The target is an acetyltransferase family protein from Burkholderiaceae.

Target sequence: MTTCEMLTGGAELFRTWERRVMDLYMRAFTTDAYAGHYLDETEERGWIRRLFAEHAARCHLQTDGATLAGFLLSADSGYDRRLPAELRAALAGEPARSIAELAVAPANRAQGLGASLVAQAIADAPPDCRNIIVRSNGNAAIAHRLYTRLGFDAFGSVRVPNAMIADGRRRVAFVDKQYFRYRLPAR

Starting nanobody, numbered sequentially along the chain: QVQLVETGGGLVQAGGSLRLSCATSGFTSGPYTTGWYRQAPGKERELVASILLRSYPTYADSVKGRFTISRDNAKNTISLEMNSLKPDDTAVYYCNIQLIGNPGKQNWGQGTQVTVSS

Backbone model:
Amino acid sequence: MTTCEMLTGGAELFRTWERRVMDLYMRAFTTDAYAGHYLDETEERGWIRRLFAEHAARCHLQTDGATLAGFLLSADSGYDRRLPAELRAALAGEPARSIAELAVAPANRAQGLGASLVAQAIADAPPDCRNIIVRSNGNAAIAHRLYTRLGFDAFGSVRVPNAMIADGRRRVAFVDKQYFRYRLPAR
Amino acid sequence: QVQLVETGGGLVQAGGSLRLSCATSGFTSGPYTTGWYRQAPGKERELVASILLRSYPTYADSVKGRFTISRDNAKNTISLEMNSLKPDDTAVYYCNIQLIGNPGKQNWGQGTQVTVSS
């Protein structure tokens, strides 16, 4: 049973926890469902820092003392250059935020922390925000079920290039990404 | 005005079943957690089961596998199906709705008594 505390904030909170966020990020997105995916930590850290600098990012942390059990990064949906024009048009000009990253430490999975992080991100959205969107790998069935159970609906898909390790070398492969959308009521 | 009305309580033999319902009305829009709590005499009120947002359920360890929470959005009801009841389940059961991110914005029903005889 976890007794995690939820912390929510911007760039200052992220700076305080950055090492632990990056450690979990790198582990989460190169193992298990992401086995074979290639990530360069320096490039990923730079990209994540730009979310805070350029896309009004917020971070949500599930903590147990100094230990990070899980995190979620949210940002203005403009950060996502891969969002197809059709899906952006379907937002009808209404303000939207994206879940840019979500990870829960393996030791803390199956404890509802991912659901709590997503719910907190929804509650943290500005009052005028009408959409929360997320892009997930097409083969991430656990994540898809999480979003559907929380109330996200399928929103469309895109096929994008992705860096992979094949035969010990970095290669580019195309993968399917699924979008989900949570509609926020008028507030 | 948000209103919550519980029904379905009563007296039942150990091993039996009951279904509680909570009729909800007067909701404004928002991301809510909805659920059931219970309070036995001389004890603090405790969470029994909740639904986070649309349909993500959470259960207290003491009721896992025996109780099922569900919500019917068309009928604005939140239900708790209770099976394999034990005397320790005897309590007043309360329906609750809470706005996520705003703990001061929550509503409680008046409660319904569940008594499980041995």
């Amino acid at each position: 049973m976890t007794t995690c505390e939820m912390l929510t904030g911007g760039a200052e909170l992220f700076r305080t926890w950055e090492r632990r966020v990056m450690d979990l990020y790198m582990r989460a997105f190169t193992t298990d469902a992401y086995a074979g995916h290639y990530l360069d930590e320096t490039e990923e850290r730079g990209w994540i820092r730009r979310l805070f600098a350029e896309h009004a990012a917020r971070c949500h942390l599930q903590t147990d003392g100094a230990t990070l059990a899980g995190f979620l990064l949210s940002a203005d949906s403009g950060y996502d250059r891969r969002l197809p024009a059709e899906l952006r048009a379907a937002l009808a000009g209404e303000p939207a935020r994206s879940i840019a990253e979500l990870a829960v430490a393996p030791a803390n999975r199956a404890q509802g922390l991912g659901a709590s992080l997503v719910a907190q991100a929804i509650a943290d959205a500005p009052p005028d925000c009408r959409n929360i969107i997320v892009r997930s790998n097409g083969n991430a069935a656990i994540a898809h079920r999480l979003y559907t159970r929380l109330g996200f609906d399928a929103f469309g898909s895109v096929r994008v290039p992705n860096a992979m390790i094949a035969d010990g070398r970095r290669r580019v492969a195309f993968v399917d990404k699924q979008y989900f959308r949570y509609r926020l009521p008028a507030r | 005005q948000v209103q919550l009305v519980e029904t379905g309580g009563g007296l039942v033999q150990a091993g039996g079943s009951l279904r509680l319902s909570c009729a909800t009305s007067g909701f404004t829009s928002g991301p809510y957690t909805t659920g059931w709590y219970r309070q036995a005499p001389g004890k603090e009120r405790e969470l029994v089961a909740s639904i986070l947002l649309r349909s993500y359920p959470t259960y207290a360890d003491s009721v896992k596998g025996r109780f099922t929470i569900s919500r019917d959005n068309a009928k604005n009801t939140i239900s708790l199906e209770m099976n394999s009841l034990k005397p320790d389940d005897t309590a007043v059961y309360y329906c609750n709705i809470q706005l996520i991110g705003n703990p001061g914005k929550q509503n409680w029903g008046q409660g319904t008594q569940v008594t499980v005889s041995s």

Every structure and binding effect described here is a computer prediction, not a measurement.

The first candidate, p.Gly101Arg in the nanobody's CDR3, is expected to leave affinity about the same. Glycine only grazes the target's Ala123, whereas arginine hydrogen-bonds to its backbone but brings a positive charge near target Arg187. Elsewhere, binder Arg54 trades its salt bridge with target Asp153 for contacts with Tyr182 and Arg183. The gains and losses may cancel, and the starting design remains the running best.

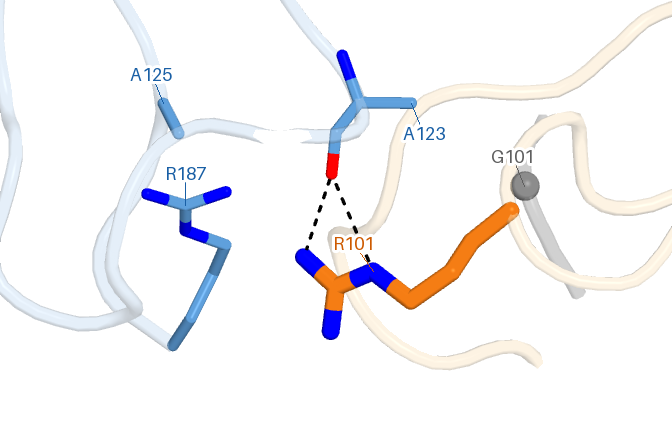
p.Gly101Arg near target Ala123 and Arg187, with the old side chain in gray, the new one in orange and target residues in blue. These views use one predicted model apiece and draw its polar contacts as dashes; a bond that most other predictions lack is treated as absent in the text.

Combining p.Pro31Leu + p.Tyr56Ser is expected to reduce affinity sharply. In CDR1, Pro31 rests against target Ile122. In CDR2, Tyr56 lies against target Ala115, Leu146, Arg149 and Leu150 while bonding to Arg149 backbone to backbone. The variant cannot be placed reliably on the target. Serine is too small to cover the ring's largely hydrophobic patch, a plausible cause, although the substitution at 31 may contribute.

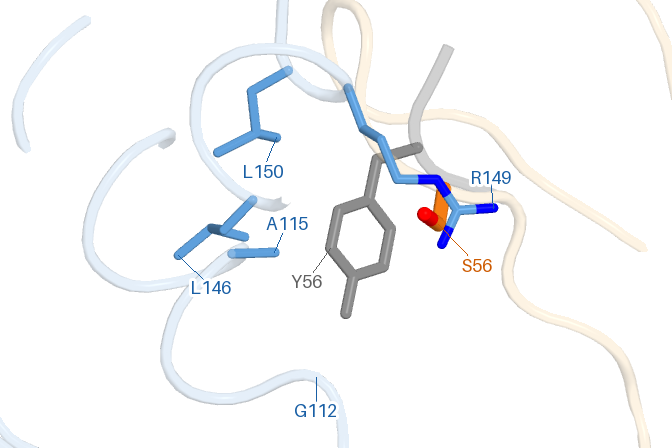
p.Tyr56Ser laid onto the earlier pose, beside target Ala115, Leu146, Arg149 and Leu150.

With p.Tyr32Ser + p.Leu52Phe, affinity is expected to fall steeply. Tyr32 in CDR1 has no consistent target contact, while Leu52 in CDR2 sits against target Ala115, Ala119 and Leu150. No dependable binding arrangement emerges for the pair. Alanines let a partner come close to a helix, so a rigid phenyl ring may not fit where leucine does, but this candidate cannot separate the two substitutions.

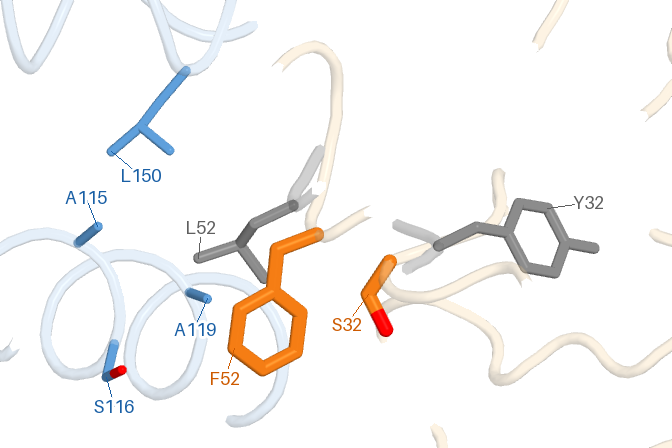
p.Tyr32Ser + p.Leu52Phe, with target Ala115, Ser116, Ala119 and Leu150.

Next comes p.Ser55Tyr, which is expected to reduce affinity greatly. This CDR2 serine hydrogen-bonds to the backbone of target Arg149 through both its own backbone and its side chain. With tyrosine, the model finds no convincing complex. Tyrosine also has a hydroxyl, but it sits at the far end of a ring, probably unable to serve a partner so close by.

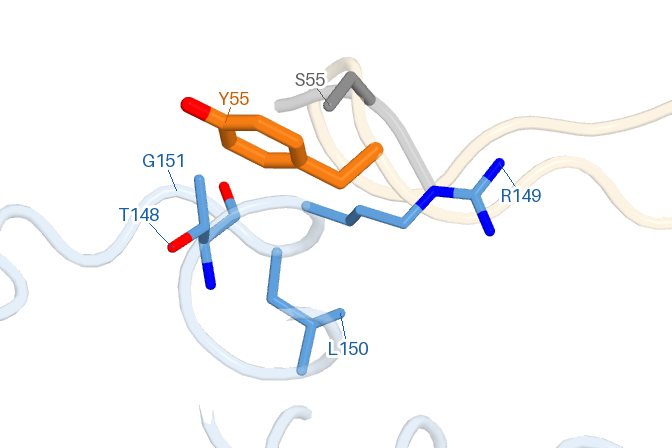
p.Ser55Tyr laid onto the earlier pose, next to target Thr148 through Gly151.

One position earlier, p.Arg54Trp is expected to reduce affinity by a wide margin. Binder Arg54 hydrogen-bonds to the backbones of target Thr148, Leu150 and Phe152, lies against Gly151 and forms a salt bridge with Asp153. The tryptophan variant's position on the target is uncertain. A broad, stiff ring is likely a poor replacement for a flexible, charged chain along this stretch of exposed backbone.

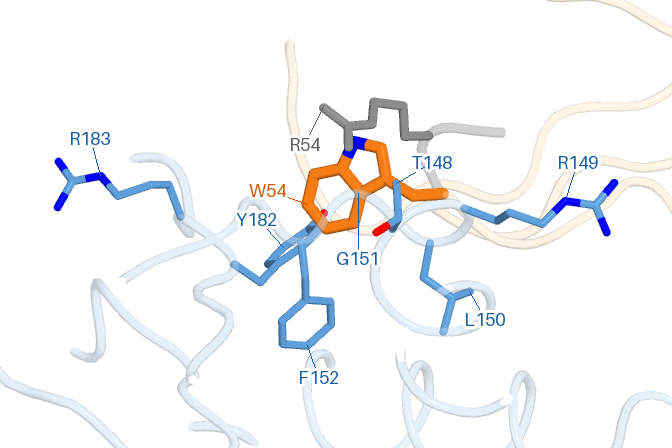
p.Arg54Trp laid onto the earlier pose, with target Thr148 through Phe152, Tyr182 and Arg183.

For p.Ser29Thr + p.Ser55Ala, the expectation is much lower affinity. Ser29 in CDR1 touches target Pro185, and threonine adds only a methyl group there. Alanine at 55 removes the hydroxyl that bonds to the backbone of target Arg149. The variant has no trustworthy pose. The missing hydroxyl is a reasonable suspect, though neither substitution is tested alone.

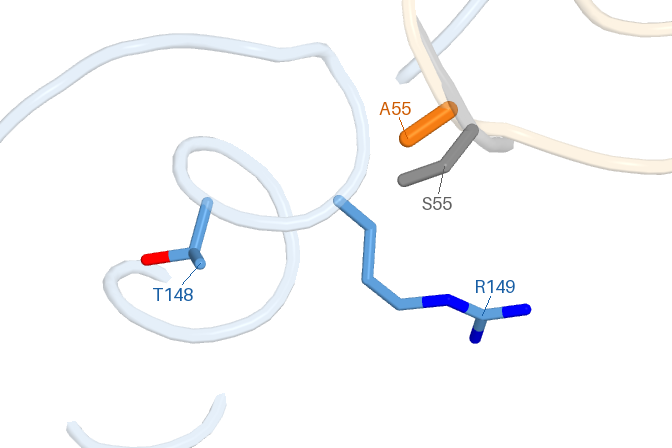
p.Ser55Ala beside target Thr148 and Arg149.

The substitution p.Ser55Thr is expected to reduce affinity. Threonine keeps the side-chain hydrogen bond to the backbone of target Arg149, but the bond between the two backbones disappears. Neighboring binder Arg54 also loses its backbone bond with target Leu150 and its salt bridge with Asp153. A hydroxyl alone is apparently not enough, as threonine's branch may disturb how closely the loop follows the target.

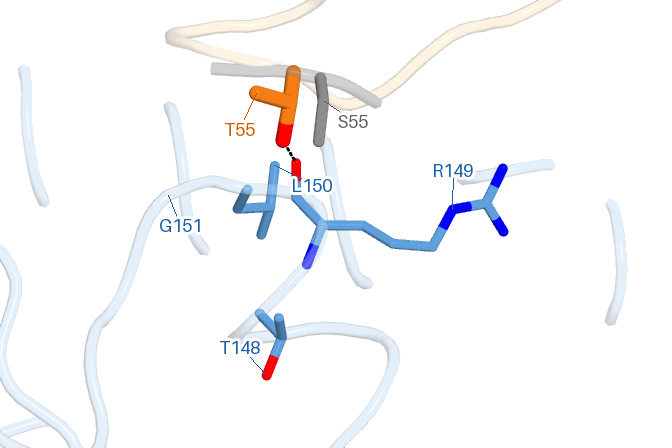
p.Ser55Thr alongside target Thr148 through Gly151.

Back in CDR3, p.Gly101Asn is expected to have little effect on affinity. Where glycine makes only glancing contact, asparagine rests on target Ala123 and hydrogen-bonds to its backbone. Meanwhile, binder Ser55 loses its backbone-to-backbone bond with target Arg149. As with arginine here, a local gain comes with a loss in CDR2, and the starting design stays the running best.

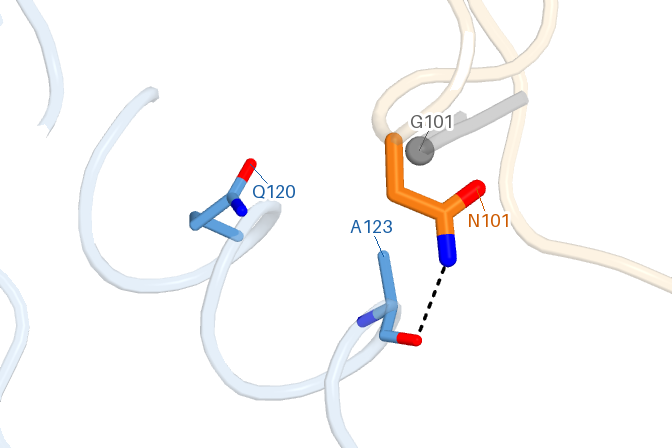
p.Gly101Asn near target Gln120 and Ala123.

Together, p.Leu53Met + p.Arg54Asn are expected to reduce affinity severely. Leu53 in CDR2 nestles among target Ala119, Leu150 and Tyr182, and Arg54 supplies the polar network next door. The model cannot settle on how this variant binds. Methionine is hydrophobic but shaped differently from leucine, and asparagine lacks arginine's reach and charge, so either could be responsible.

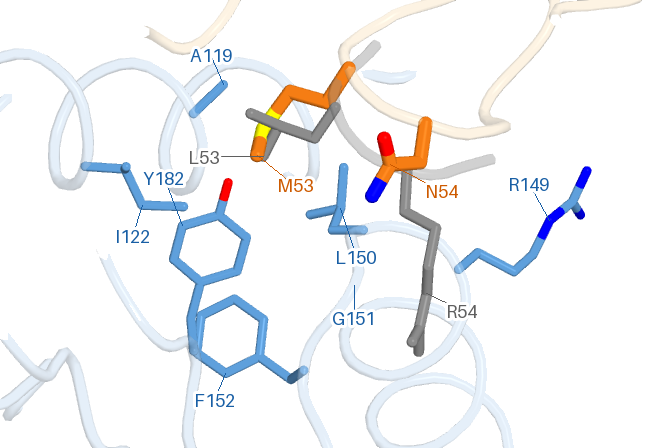
p.Leu53Met + p.Arg54Asn among target Ala119, Ile122, Leu150, Gly151 and Tyr182.

At the base of CDR3, p.Gln98Arg is expected to reduce affinity. Neither glutamine nor arginine touches the target consistently, yet binder Pro31 loses its contact with target Ile122. An indirect effect on the loops is possible, but the contacts do not really explain this result.

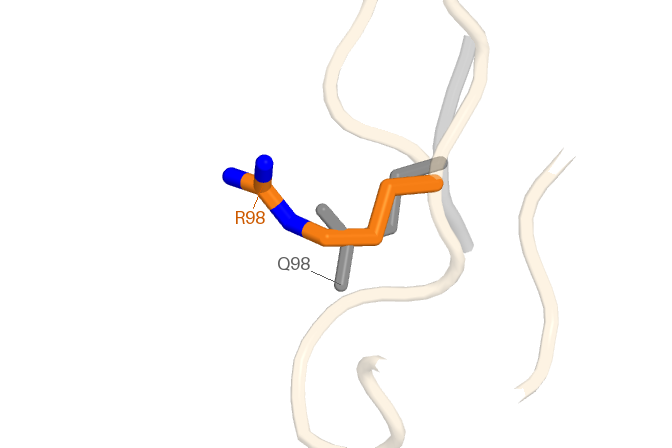
p.Gln98Arg, with no target residue close enough to be drawn.

On its own, p.Tyr32Ser is expected to enhance affinity. The tyrosine has no stable target contact, whereas serine sits against target Ala123, and the nanobody shifts its pose. Binder Leu53 and Ile100 both gain contact with target Ile122, and Ser29 moves from target Pro185 to Arg187. Binder Pro31 lets go of target Ile122, as Leu52 does of Leu150.

Removing the ring may let the nanobody settle more snugly on the helix bearing Ala123. The result also points to p.Leu52Phe as the likely problem in the earlier pair. This candidate becomes the running best, and p.Tyr32Ser is carried forward.

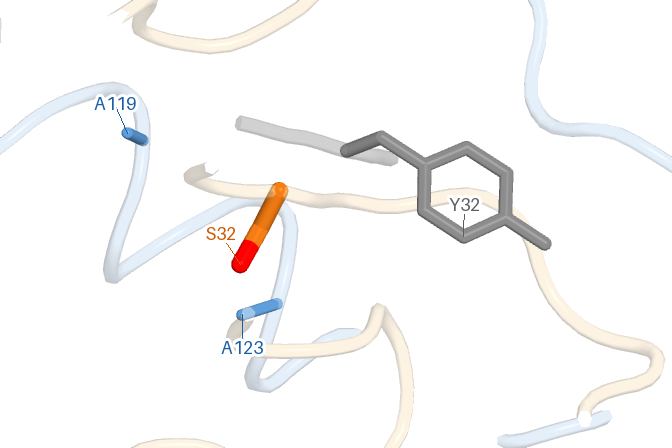
p.Tyr32Ser next to target Ala119 and Ala123.

Adding p.Ser55Tyr + p.Gly101Arg is expected to reduce affinity drastically. In the running best, Ser55 still hydrogen-bonds to the backbone of target Arg149, and Gly101 now makes a backbone-to-backbone bond with target Ala123. The variant yields no reliable complex. Tyrosine at 55 has the same effect by itself in the starting design, so it may be sufficient here too.

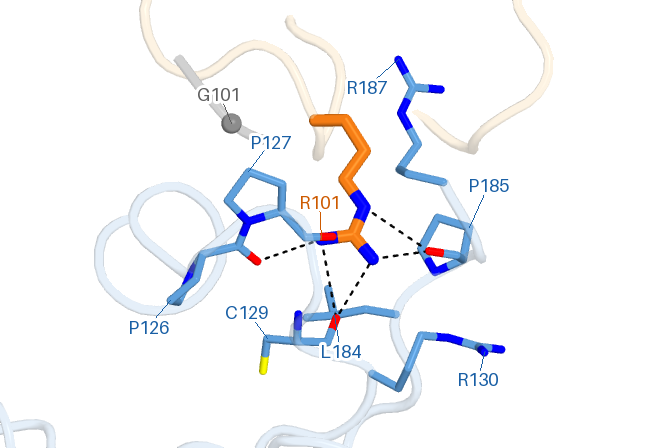
p.Gly101Arg with target Pro126, Pro127, Cys129, Arg130, Pro185 and Arg187.

Tested alone on the running best, p.Gly101Arg is expected to reduce affinity. Glycine's backbone bond with target Ala123 is gone. Arginine instead reaches the backbones of target Pro126, Pro127, Cys129 and Pro185, lying against Arg187 and near the like charge of Arg130. Binder Ser29 and Ile100 both lose contact with target Arg187. A substitution that is neutral in the starting design now carries a cost, perhaps because the shifted pose gives glycine a bond worth keeping.

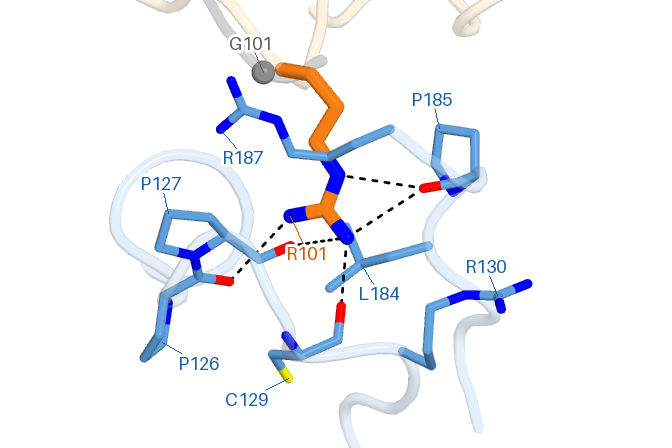
p.Gly101Arg with the old binder laid onto the new pose, near target Pro126, Pro127, Cys129, Arg130, Pro185 and Arg187.

The pair p.Leu53Phe + p.Pro103Ile is expected to bring a large drop in affinity. Leu53 now fits among target Ala119, Ile122, Leu150 and Tyr182, while Pro103 in CDR3 leans on target Ala123 and Asp124. The variant's placement is unresolved. Phenylalanine could overfill the hydrophobic site, and losing proline could loosen CDR3, but their effects cannot be told apart.

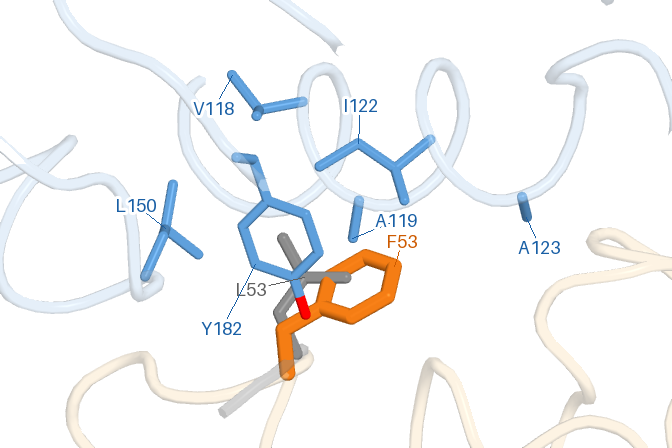
p.Leu53Phe laid onto the earlier pose, among target Val118, Ala119, Ile122, Leu150 and Tyr182.

In CDR2, p.Arg54Lys + p.Pro57Thr is expected to enhance affinity greatly. Lysine keeps arginine's positive charge, its backbone bond with target Leu150 and its contact with Gly151, though not its hydrogen bond to the Gly151 backbone. Pro57 only brushes target Arg149, whereas Thr57 hydrogen-bonds to it through its own backbone. Binder Ser55 regains its backbone-to-backbone bond with that arginine, while Ser29 loses contact with target Arg187.

Replacing proline frees a backbone NH and relaxes the loop, which may help CDR2 line up along the target. Neither substitution is isolated, so the credit belongs to the pair. Both join p.Tyr32Ser in the new running best.

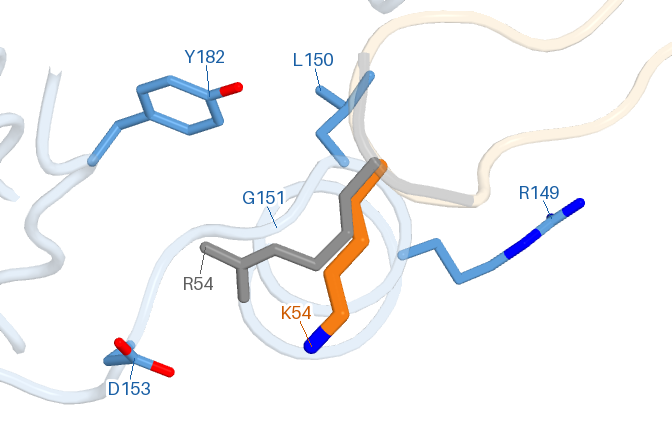
p.Arg54Lys beside target Arg149, Leu150, Gly151, Asp153 and Tyr182.

With p.Leu52Trp, a large reduction in affinity is expected. Leucine contacts target Ala115 and Ala119, while tryptophan keeps Ala115 but exchanges Ala119 for Ser116. Binder Ser55 loses its backbone-to-backbone bond with target Arg149. The bulky ring probably nudges CDR2 out of alignment, consistent with the earlier candidate carrying phenylalanine here. The running best keeps its leucine.

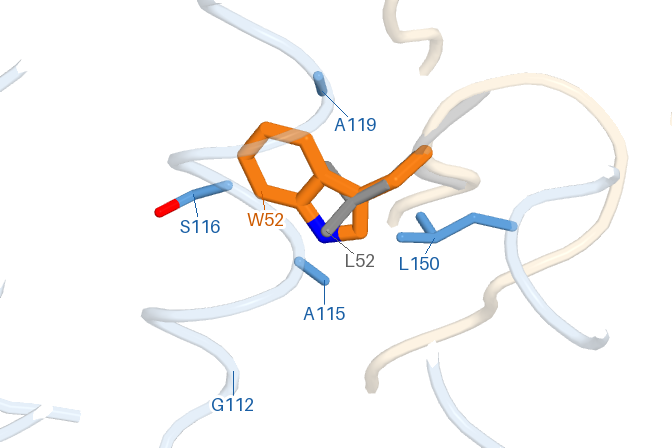
p.Leu52Trp with target Ala115, Ser116, Ala119 and Leu150.

The best design overall is p.Tyr32Ser + p.Arg54Lys + p.Pro57Thr. Its interface is modelled with confidence, and it is expected to have much higher affinity than the starting nanobody.

Final sequence: QVQLVETGGGLVQAGGSLRLSCATSGFTSGPSTTGWYRQAPGKERELVASILLKSYTTYADSVKGRFTISRDNAKNTISLEMNSLKPDDTAVYYCNIQLIGNPGKQNWGQGTQVTVSS

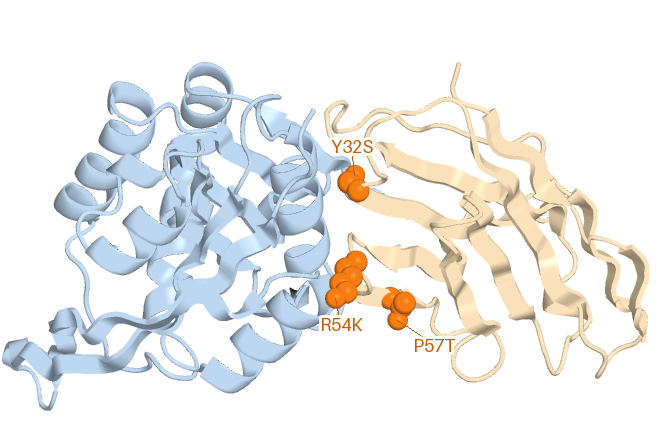
The final complex, with the target in pale blue, the binder in pale orange and side chains that differ from the start as orange spheres.

The predictions favor a binder that covers the target's hydrophobic helical surface and hydrogen-bonds along the helix end at Arg149 and Leu150. CDR2 carries most of this. It suits leucine at 52 against target Ala115 and Ala119, leucine at 53 among Val118, Ala119, Ile122, Leu150 and Tyr182, and a broad tyrosine at 56 over Ala115, Leu146, Arg149 and Leu150. The polar contacts favor a small, unbranched serine at 55 and the pairing of flexible lysine at 54 with threonine at 57. The best design needs no salt bridge to target Asp153.

Around target Ala123, the predictions favor compact binder residues: serine at 32, glycine at 101 for its backbone bond, and the original proline at 103. Binder Ile100 adds hydrophobic contact with target Ile122, Ala123 and Leu184.

They disfavor aromatic bulk at binder positions 52, 54 and 55, branching at 55, arginine at 98 and, once the pose has shifted, arginine at 101. Shrinking Tyr56 or replacing Leu53 also looks risky, though that evidence comes only from paired substitutions.